# Redesigning an antibody against a bacterial DUF4314 protein

Target, a bacterial DUF4314 domain-containing protein: MNEWERLHQQAKRYQTEYPPGTRIMLLSTGRDPNPVEDQTRGTVKVVDDIGTLHCSFDNGRSLGVVPGEDSFRKLTEEELAEEQESGMTEDQGPVMGM

Starting antibody Fv: VH: QVQLKQSDAELVKPGASVKISCKASGYSFTYVLIHWVKQKPEQGLDWIGYIYLEYGVTKYNEKFKDKVTLTADKSSSTASMHLNSLTSEDSAVYFCKRTHKDNWYWGQGTTLTVSS VL: DILMTQSHKFMSTSVGDRVSITCKASQDVFGFLAWYQQKPGRSPKVLIYSASFRYTGVPDRFTGSGSGTDFTLTISNVQSEDLTDYFCQQYLYLPLTFGVGTKLELK

Structure prediction before any mutation:
């Protein structure tokens, strides 16, 4: 398997592991002159063909997370439950007509 | 500190091929993309594609995939764009842009003139 | 392809004024939006990334705002060197796409 095929397969695996809407916590941004603060939560919007996770972070920053360079994890089930309990849903459509 | 130097302006005849280069100097990171962008006079910018400098992985805008081939030489930190079968529609300024996350640097541009 | 629309190709202003340049994406780009300044014969200079974050070295009179599909670059206290071209760009989905630009001119 050549380098292109290996990178492509890795990116496809990440696309499966981190579908759009996946909640993550950024643990560190590695070498970044304008880092997102550690422990900032974000939402994966897309994983690209080279495996970068393009995320919208809760502090308003939009940043590509590089798995080989940055540290991050998915939110735990407890953390996800806390977000639902706190009403941290991003989109509540109009309730009229429900 | 990071600088991108593009090759000199080119004047070429229709039907020819040309290679435009983009050399990075200064500090470099892994996971660097080199993007290529076309700008015709008084027009917006067209994204041509990128190359992942480390591994030579490319992605092309569909409208350029039959016109352009992107290559990289990791040892010299040089990305190159080859344009084939030139016509007057290829006359433009071409920019390279180096990206690593939100660290962005533009080359100075290379003017290509295709004229009989 | 995501269409980036800048509704005004030209805008007139005076030195010292406040001007807002708009950009609309044909679908949500989730804050992956940049603003560029370009002077004639020069390469683009990035002003704003992540929709609202100033790039290093950009004066604080340049402010990016907006979310979803609607974005605004605001220039407060316009200076004579600001009378040039401004482009928006989305950088989330391929192909990357740019607005056609807004030229800021002296009134």
């Amino acid at each position: 398997m050549n380098e292109w095929e290996r990178l492509h397969q890795q990116a496809k695996r990440y696309q499966t592991e981190y579908p759009p809407g996946t909640r993550i916590m950024l643990l560190s941004t590695g070498r970044d002159p304008n880092p997102v603060e550690d422990q900032t939560r974000g939402t994966v919007k897309v994983v690209d063909d080279i495996g970068t996770l393009h995320c919208s972070f809760d502090n308003g920053r939009s940043l590509g997370v590089v798995p080989g360079e940055d540290s991050f994890r998915k939110l735990t089930e407890e953390e996800l439950a806390e977000e639902q309990e706190s009403g941290m849903t991003e989109d509540q459509g109009p309730v009229m007509g429900m | 500190q990071v600088q991108l130097k593009q090759s000199d302006a080119e004047l070429v005849k229709p039907g020819a091929s040309v290679k435009i280069s983009c050399k990075a100097s200064g500090y470099s990171f892994t996971y660097v993309l080199i993007h290529w962008v076309k700008q015709k006079p008084e027009q917006g910018l067209d994204w041509i594609g990128y190359i992942y400098l480390e591994y030579g992985v490319t992605k092309y805008n569909e409208k350029f995939k039959d016109k352009v081939t992107l290559t990289a030489d990791k040892s010299s930190s040089t990305a190159s764009m080859h344009l084939n079968s030139l016509t007057s529609e290829d006359s433009a300024v071409y920019f390279c842009k180096r990206t690593h996350k939100d660290n962005w640097y533009w080359g100075q541009g290379t003017t290509l003139t295709v004229s009989s | 392809d995501i269409l980036m629309t800048q509704s005004h190709k030209f805008m007139s202003t005076s030195v010292g004024d406040r001007v807002s340049i708009t950009c609309k994406a044909s679908q949500d780009v989730f804050g992956f939006l940049a603003w560029y300044q370009q002077k004639p014969g020069r390469s683009p200079k990035v002003l704003i990334y992540s929709a609202s974050f100033r790039y290093t070295g950009v004066p604080d009179r340049f402010t990016g705002s907006g979310s979803g599909t609607d974005f605004t670059l605001t220039i407060s206290n316009v200076q004579s060197e600001d009378l040039t071209d401004y482009f928006c760009q989305q950088y989330l989905y391929l192909p990357l796409t740019f607005g056609v630009g807004t030229k800021l001119e002296l009134k």

The site spans a target helix bearing Glu3, Trp4 and Leu7, strands including Lys45, His54 and Ser62, and loops carrying Arg31, Asp32, Ile50, Glu69 and Asp70. Antibody residues are marked VH or VL and numbered sequentially along each chain; unmarked residues are the target's.

All structures and binding outcomes here are computed, not measured. Each variant is built on and compared with the reference, the best design so far.

## VH His100 to Arg, VH Lys101 to Arg, VL Phe53 to Tyr

Problem: Is this variant worth synthesizing for tighter binding?

Solution: Probably not; predicted binding looks unchanged. In CDR-H3, VH Arg100 turns a hydrogen bond with Glu69 into a salt bridge, while VH Arg101 pairs with Asp32 and Asp70 instead of Glu69 and Asp70. VL Tyr53 loses Gly60 packing. Gains and losses may cancel.

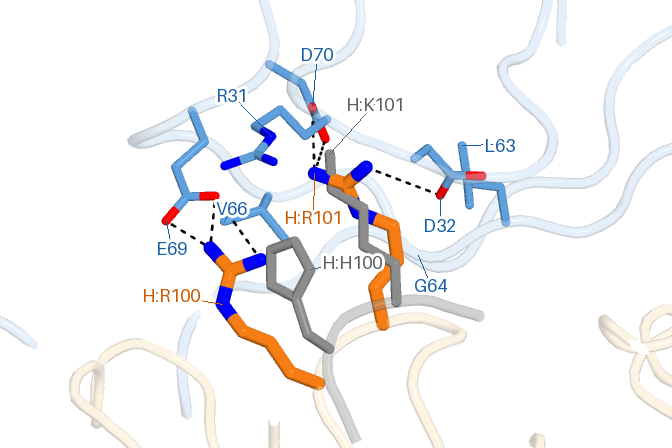
VH His100 to Arg and Lys101 to Arg near Asp32, Glu69 and Asp70, with old side chains gray, new ones orange and target residues blue. Here and below, any dashes link polar atoms that lie close in one sampled model; the description keeps to bonds found in a majority of the models.

## VH Tyr31 to Trp, VH Tyr52 to His, VL Phe53 to Leu

Problem: True or false: this variant would outperform the reference.

Solution: False, it is predicted to underperform. VH Trp31 trades Gly68 for Pro67, VH His52 trades Leu7 for Ile50, and VL Leu53 leaves Gly60. The antibody shifts and loses the salt bridge from VH Asp102 to Arg61, which may contribute.

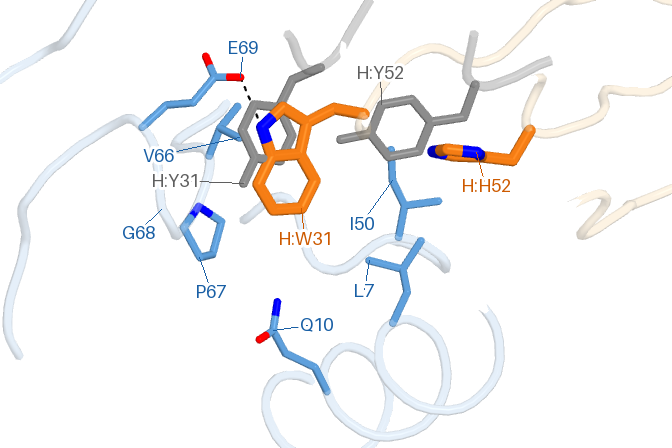
VH Tyr31 to Trp and Tyr52 to His, with Leu7, Ile50 and Val66.

## VL Phe32 to Tyr

Problem: In which direction does this replacement push binding?

Solution: Sharply downward in the prediction, which finds no reliable binding arrangement. This CDR-L1 phenylalanine rests against His54, Cys55, Ser62 and Leu63, apparently with little tolerance for an added hydroxyl.

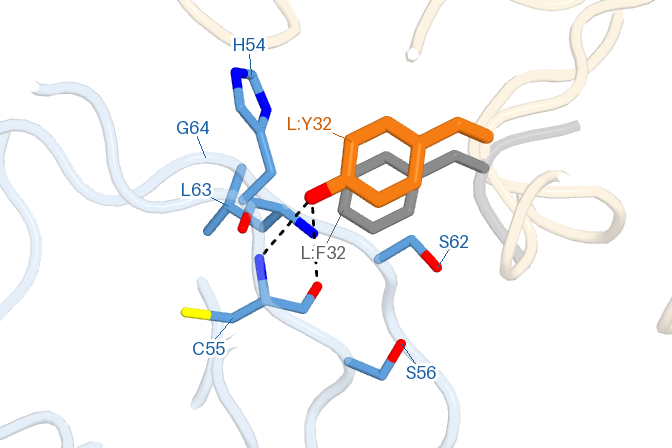
VL Phe32 to Tyr, with His54, Cys55 and Ser62.

## VL Gly31 to Asn

Problem: Does this variant merit synthesis for tighter binding?

Solution: Yes, predicted binding is far better, and it becomes the reference. Glycine offers only a backbone hydrogen bond to Ser62. Asparagine keeps it, packs against Ser62, and adds hydrogen bonds to Ser56 and the Gly60 and Arg61 backbone. Its amide, both donor and acceptor, seems well matched to these polar groups.

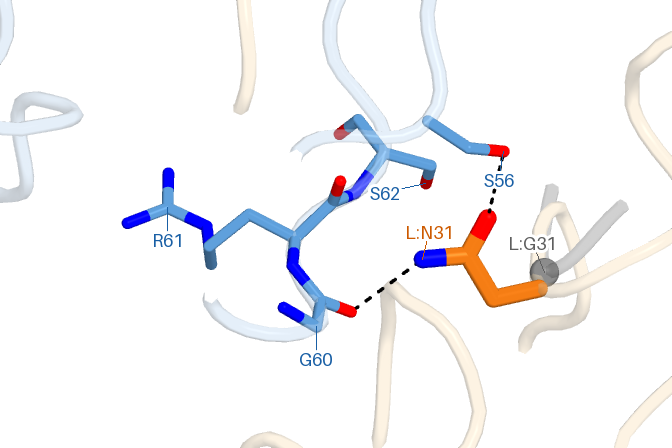
VL Gly31 to Asn, with Ser56, Gly60, Arg61 and Ser62.

## VH Tyr31 to Arg, VL Phe30 to Asp, VL Tyr49 to His

Problem: True or false: this variant would beat the reference.

Solution: False, the two are predicted to tie. VL Asp30 adds a Lys45 salt bridge and a Ser56 hydrogen bond, VH Arg31 exchanges Gly68 and Glu69 for Ile50 and Thr52, and VL His49 retains Arg61. Lost contacts, including VL Asn31's backbone bond to Ser62, may offset the gains.

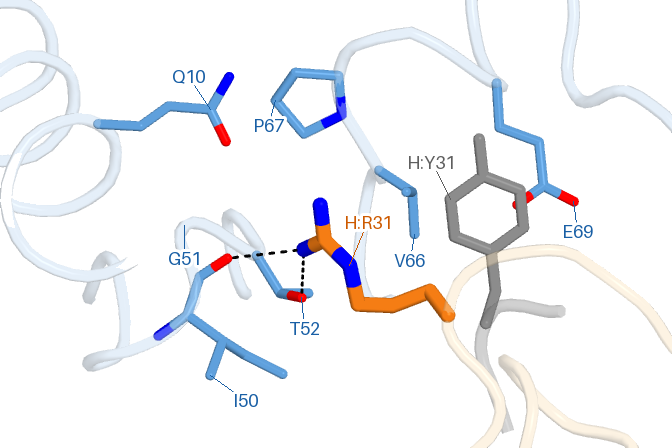
VH Tyr31 to Arg, with Ile50, Thr52 and Glu69.

## VH Glu54 to Ile

Problem: Which way does this replacement move binding?

Solution: Downward, by prediction. Neither side chain at this CDR-H2 position steadily touches the target, so contacts do not explain the loss.

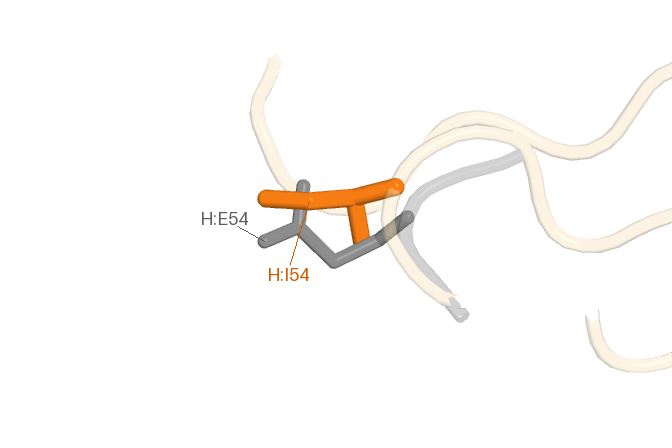
VH Glu54 to Ile, with no target residue near enough to draw.

## VL Phe32 to Tyr, alongside VL Asn31

Problem: Is this replacement worth making on the current reference?

Solution: No, it is predicted to bind far worse. Tyrosine hydrogen-bonds to the Cys55 and Leu63 backbone, but Lys45 packing and VL Asn31's backbone bond to Ser62 disappear. Accommodating the hydroxyl seems to cost more than its bonds repay.

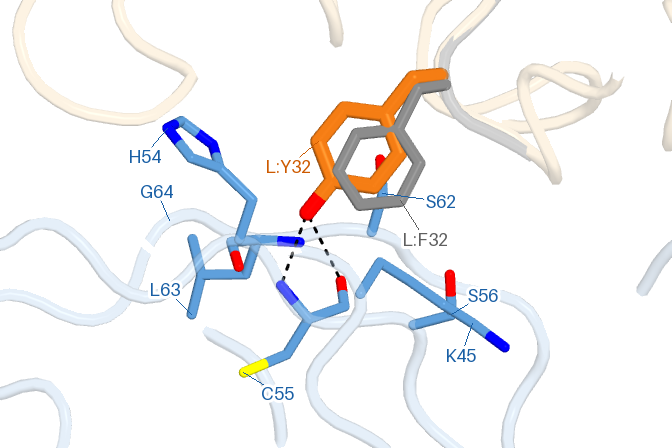
VL Phe32 to Tyr, with Lys45, Cys55 and Leu63.

## VL Tyr91 to Ser

Problem: True or false: this variant would outperform the reference.

Solution: False, predicted binding falls steeply. This CDR-L3 tyrosine hydrogen-bonds to Ser62. Serine also has a hydroxyl but makes no steady contact, probably because it is too short.

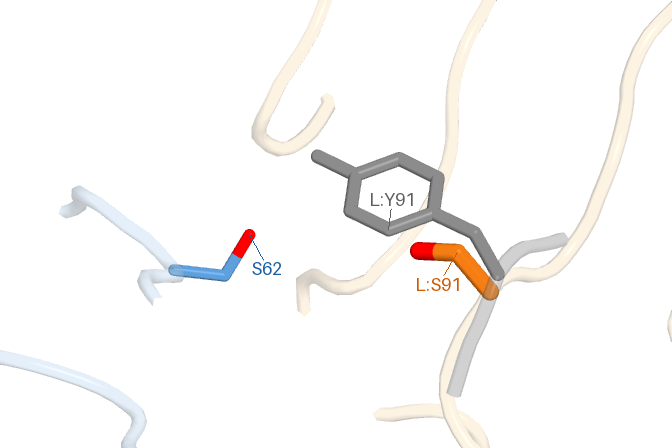
VL Tyr91 to Ser, with Ser62.

## VH Asn103 to Met, VL Phe30 to Tyr, VL Tyr93 to Ser

Problem: Where do these replacements take binding?

Solution: Far downward in the model, which cannot place the antibody confidently. The original residues lie against Pro33, Lys45 and Val46, respectively; no single replacement can be blamed.

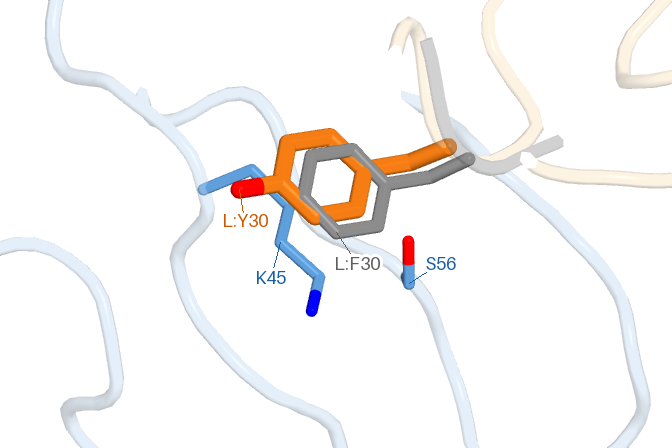
VL Phe30 to Tyr, with Lys45 and Ser56.

## VL Tyr93 to Phe

Problem: Is this variant worth synthesizing for tighter binding?

Solution: No, much weaker binding is expected. Tyrosine packs against Val46, whereas phenylalanine has no steady contact. The hydroxyl may help position the ring, although it shows no hydrogen bond to the target.

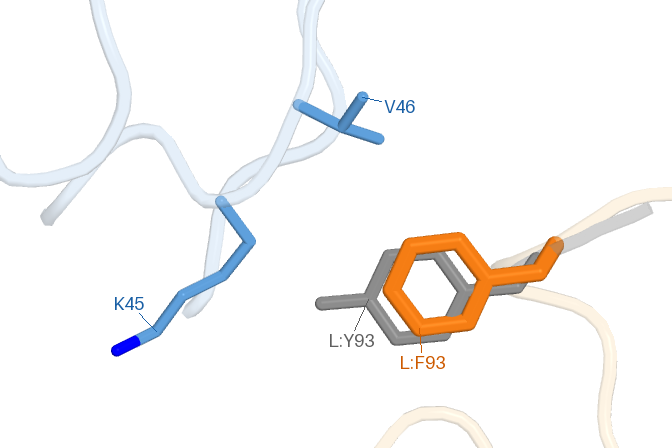
VL Tyr93 to Phe, with Lys45 and Val46.

## VH Val57 to Phe, VH His100 to Lys, VL Phe32 to Ser

Problem: True or false: this variant would surpass the reference.

Solution: False, it is predicted to do far worse, with no dependable complex. The replacements alter residues touching Trp4 and Leu7, Glu69, and the His54 strand. Removing the VL Phe32 ring is a plausible cause, but is not isolated.

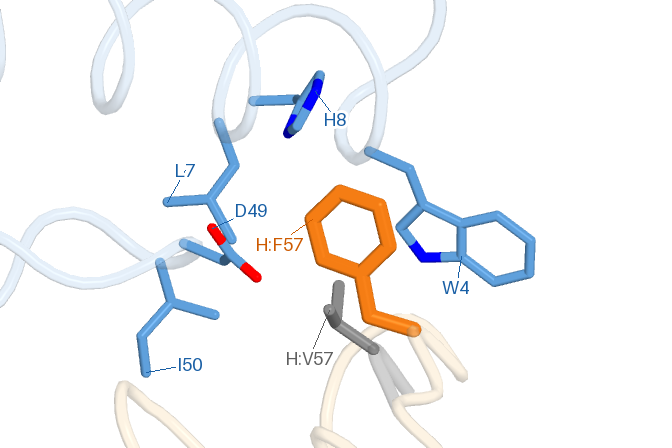
VH Val57 to Phe, with Trp4 and Leu7.

## VH Tyr50 to Trp, VH Lys101 to Leu, VL Tyr49 to Arg

Problem: In which direction do these replacements push binding?

Solution: Steeply downward; the prediction settles on no convincing complex. Leucine cannot reproduce VH Lys101's salt bridges with Glu69 and Asp70, VL Arg49 puts positive charge beside Arg61, and VH Trp50 adds bulk near Ile50. Any could contribute.

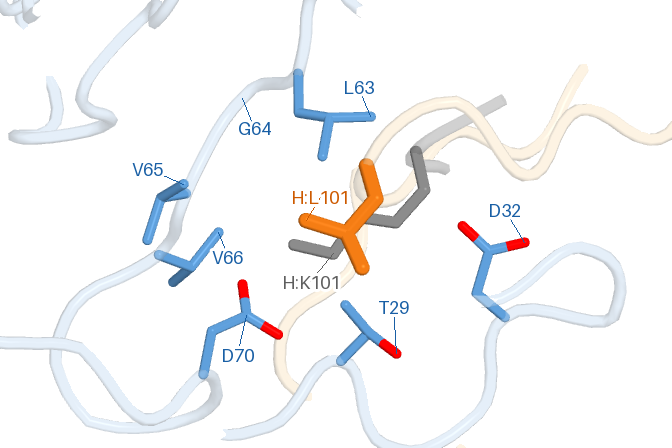
VH Lys101 to Leu, with Asp32, Leu63 and Asp70.

## VH Phe29 to Tyr, VH Tyr52 to Leu, VL Ser52 to Ala

Problem: Does this variant merit synthesis for tighter binding?

Solution: Yes, predicted binding improves, and all three replacements enter the reference. VH Tyr29 packs against Arg31, where phenylalanine had no steady contact, and VH His100 also engages Arg31. VH Leu52 only grazes Leu7 and Ile50, where tyrosine packed, and VL position 52 stays out of contact. The Arg31 contacts may explain the gain.

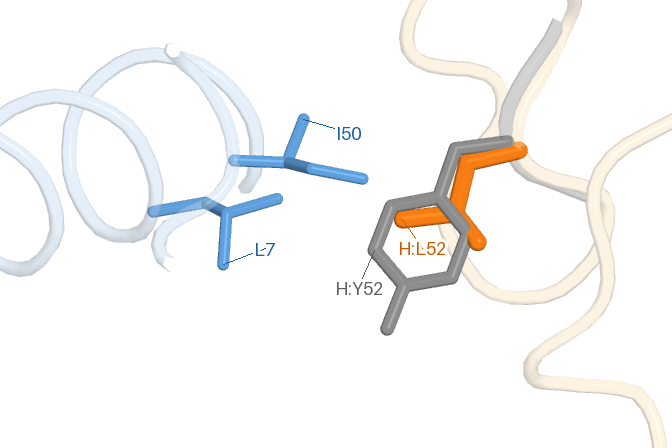
VH Tyr52 to Leu, with Leu7 and Ile50.

## VH Tyr29 to Phe, VH Leu33 to Asp, VL Asn31 to Gly

Problem: True or false: this variant would beat the reference.

Solution: False, it is predicted to fall far short. VH Phe29 leaves Arg31, VH Asp33 loses a faint Ile50 contact, and VL Gly31 forfeits asparagine's hydrogen bonds. That last loss probably matters, given asparagine's earlier effect alone.

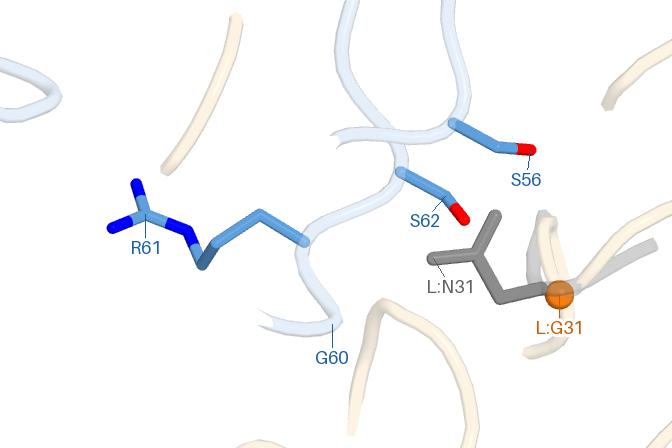
VL Asn31 to Gly, with Ser56, Gly60, Arg61 and Ser62.

## VH Leu33 to Phe, VH Trp104 to Gln, VL Leu94 to Pro

Problem: Which way do these replacements move binding?

Solution: Upward, by prediction, and this variant becomes the reference. VH Phe33 packs against Ile50, which leucine only brushes, and VH Thr30 gains a hydrogen bond to Glu69, although VH His100 releases Arg31. Fuller hydrophobic contact may help, but the other two replacements, neither steadily touching the target, could act indirectly.

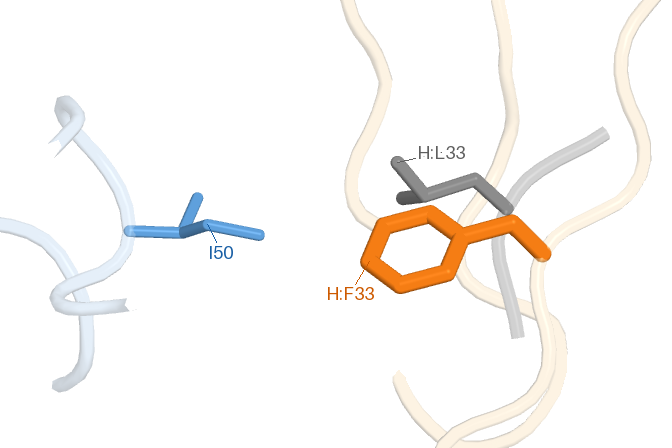
VH Leu33 to Phe, with Ile50.

## VH Lys101 to His

Problem: Is this variant worth synthesizing for tighter binding?

Solution: Probably not; predicted binding holds steady, so lysine stays. Histidine keeps the packing against Thr29, Asp32 and Leu63, and swaps the Asp70 salt bridge and Gly64 backbone bond for hydrogen bonds to Asp32 and Asp70. Hydrogen bonding can apparently substitute for charge pairing here.

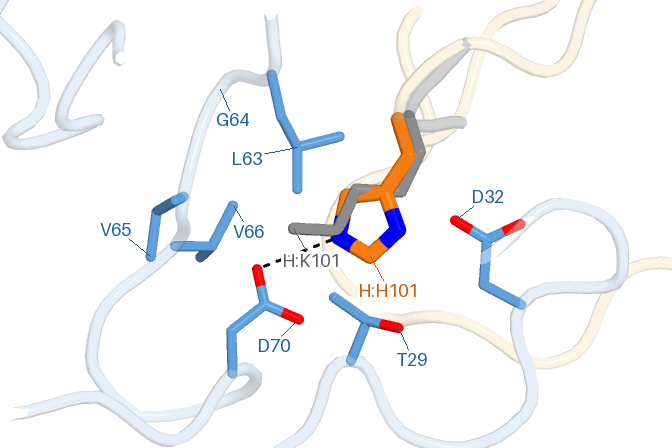
VH Lys101 to His, with Asp32, Leu63 and Asp70.

## VH Tyr29 to His

Problem: True or false: this variant would outperform the reference.

Solution: False, a tie is predicted, and tyrosine stays. Both rings pack against Arg31, suggesting that a smaller ring suffices.

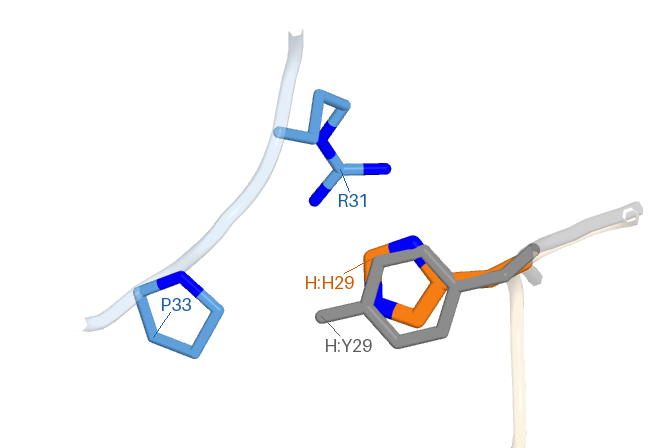
VH Tyr29 to His, with Arg31 and Pro33.

## VH Tyr29 to Phe, VL Asn31 to Thr, VL Phe53 to Tyr

Problem: In which direction do these replacements push binding?

Solution: Far downward in the prediction. VH Phe29 still meets Arg31, and VL Tyr53 adds a bond to the Asn59 backbone. VL Thr31, however, bonds only to Ser62, losing Ser56, Gly60 and Arg61. Threonine's shorter reach is a likely, though unisolated, cause.

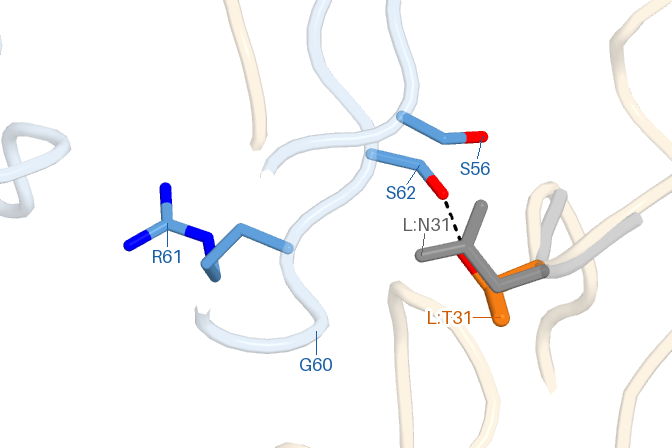
VL Asn31 to Thr, with Ser56, Gly60, Arg61 and Ser62.

## The best design

The final reference is predicted to bind far better than the start, with a confidently modelled interface. It carries VH Tyr29, Phe33, Leu52 and Gln104, and VL Asn31, Ala52 and Pro94.

Final sequence: VH: QVQLKQSDAELVKPGASVKISCKASGYSYTYVFIHWVKQKPEQGLDWIGYILLEYGVTKYNEKFKDKVTLTADKSSSTASMHLNSLTSEDSAVYFCKRTHKDNQYWGQGTTLTVSS VL: DILMTQSHKFMSTSVGDRVSITCKASQDVFNFLAWYQQKPGRSPKVLIYSAAFRYTGVPDRFTGSGSGTDFTLTISNVQSEDLTDYFCQQYLYPPLTFGVGTKLELK

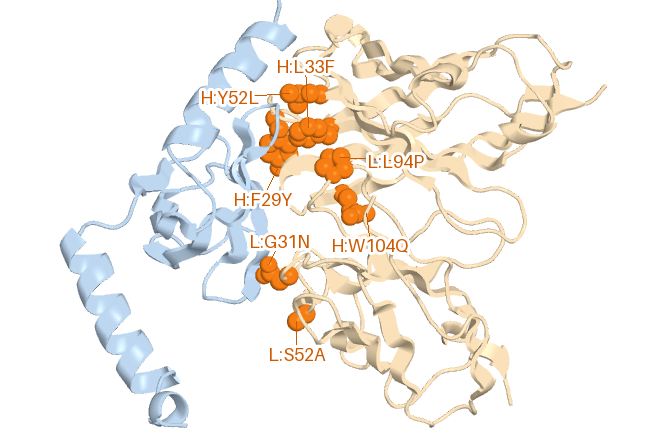
The whole final complex, with the target pale blue, the antibody pale orange and side chains differing from the start as orange spheres.

## What this target wants

The predictions depend most clearly on VL, around the target's strands. They favor VL Asn31's amide bonding to Ser56, Gly60 and Arg61, VL Phe32's ring against His54 and Cys55, VL Tyr91 reaching Ser62, and VL Tyr93 against Val46.

In VH, they favor a polar donor at position 101 facing Asp70 and, less certainly, aromatic rings at 29 against Arg31 and at 33 against Ile50. The best model also retains salt bridges from VH Lys59 to Asp49 and VH Asp102 to Arg61, with VH Tyr55 and Val57 against the helix.

They argue against adding a hydroxyl to VL Phe32, removing one from VL Tyr93, shortening VL Asn31 or Tyr91, and putting isoleucine at VH position 54. Extra hydrogen bonds or salt bridges alone do not ensure better predicted binding, especially when existing contacts are lost.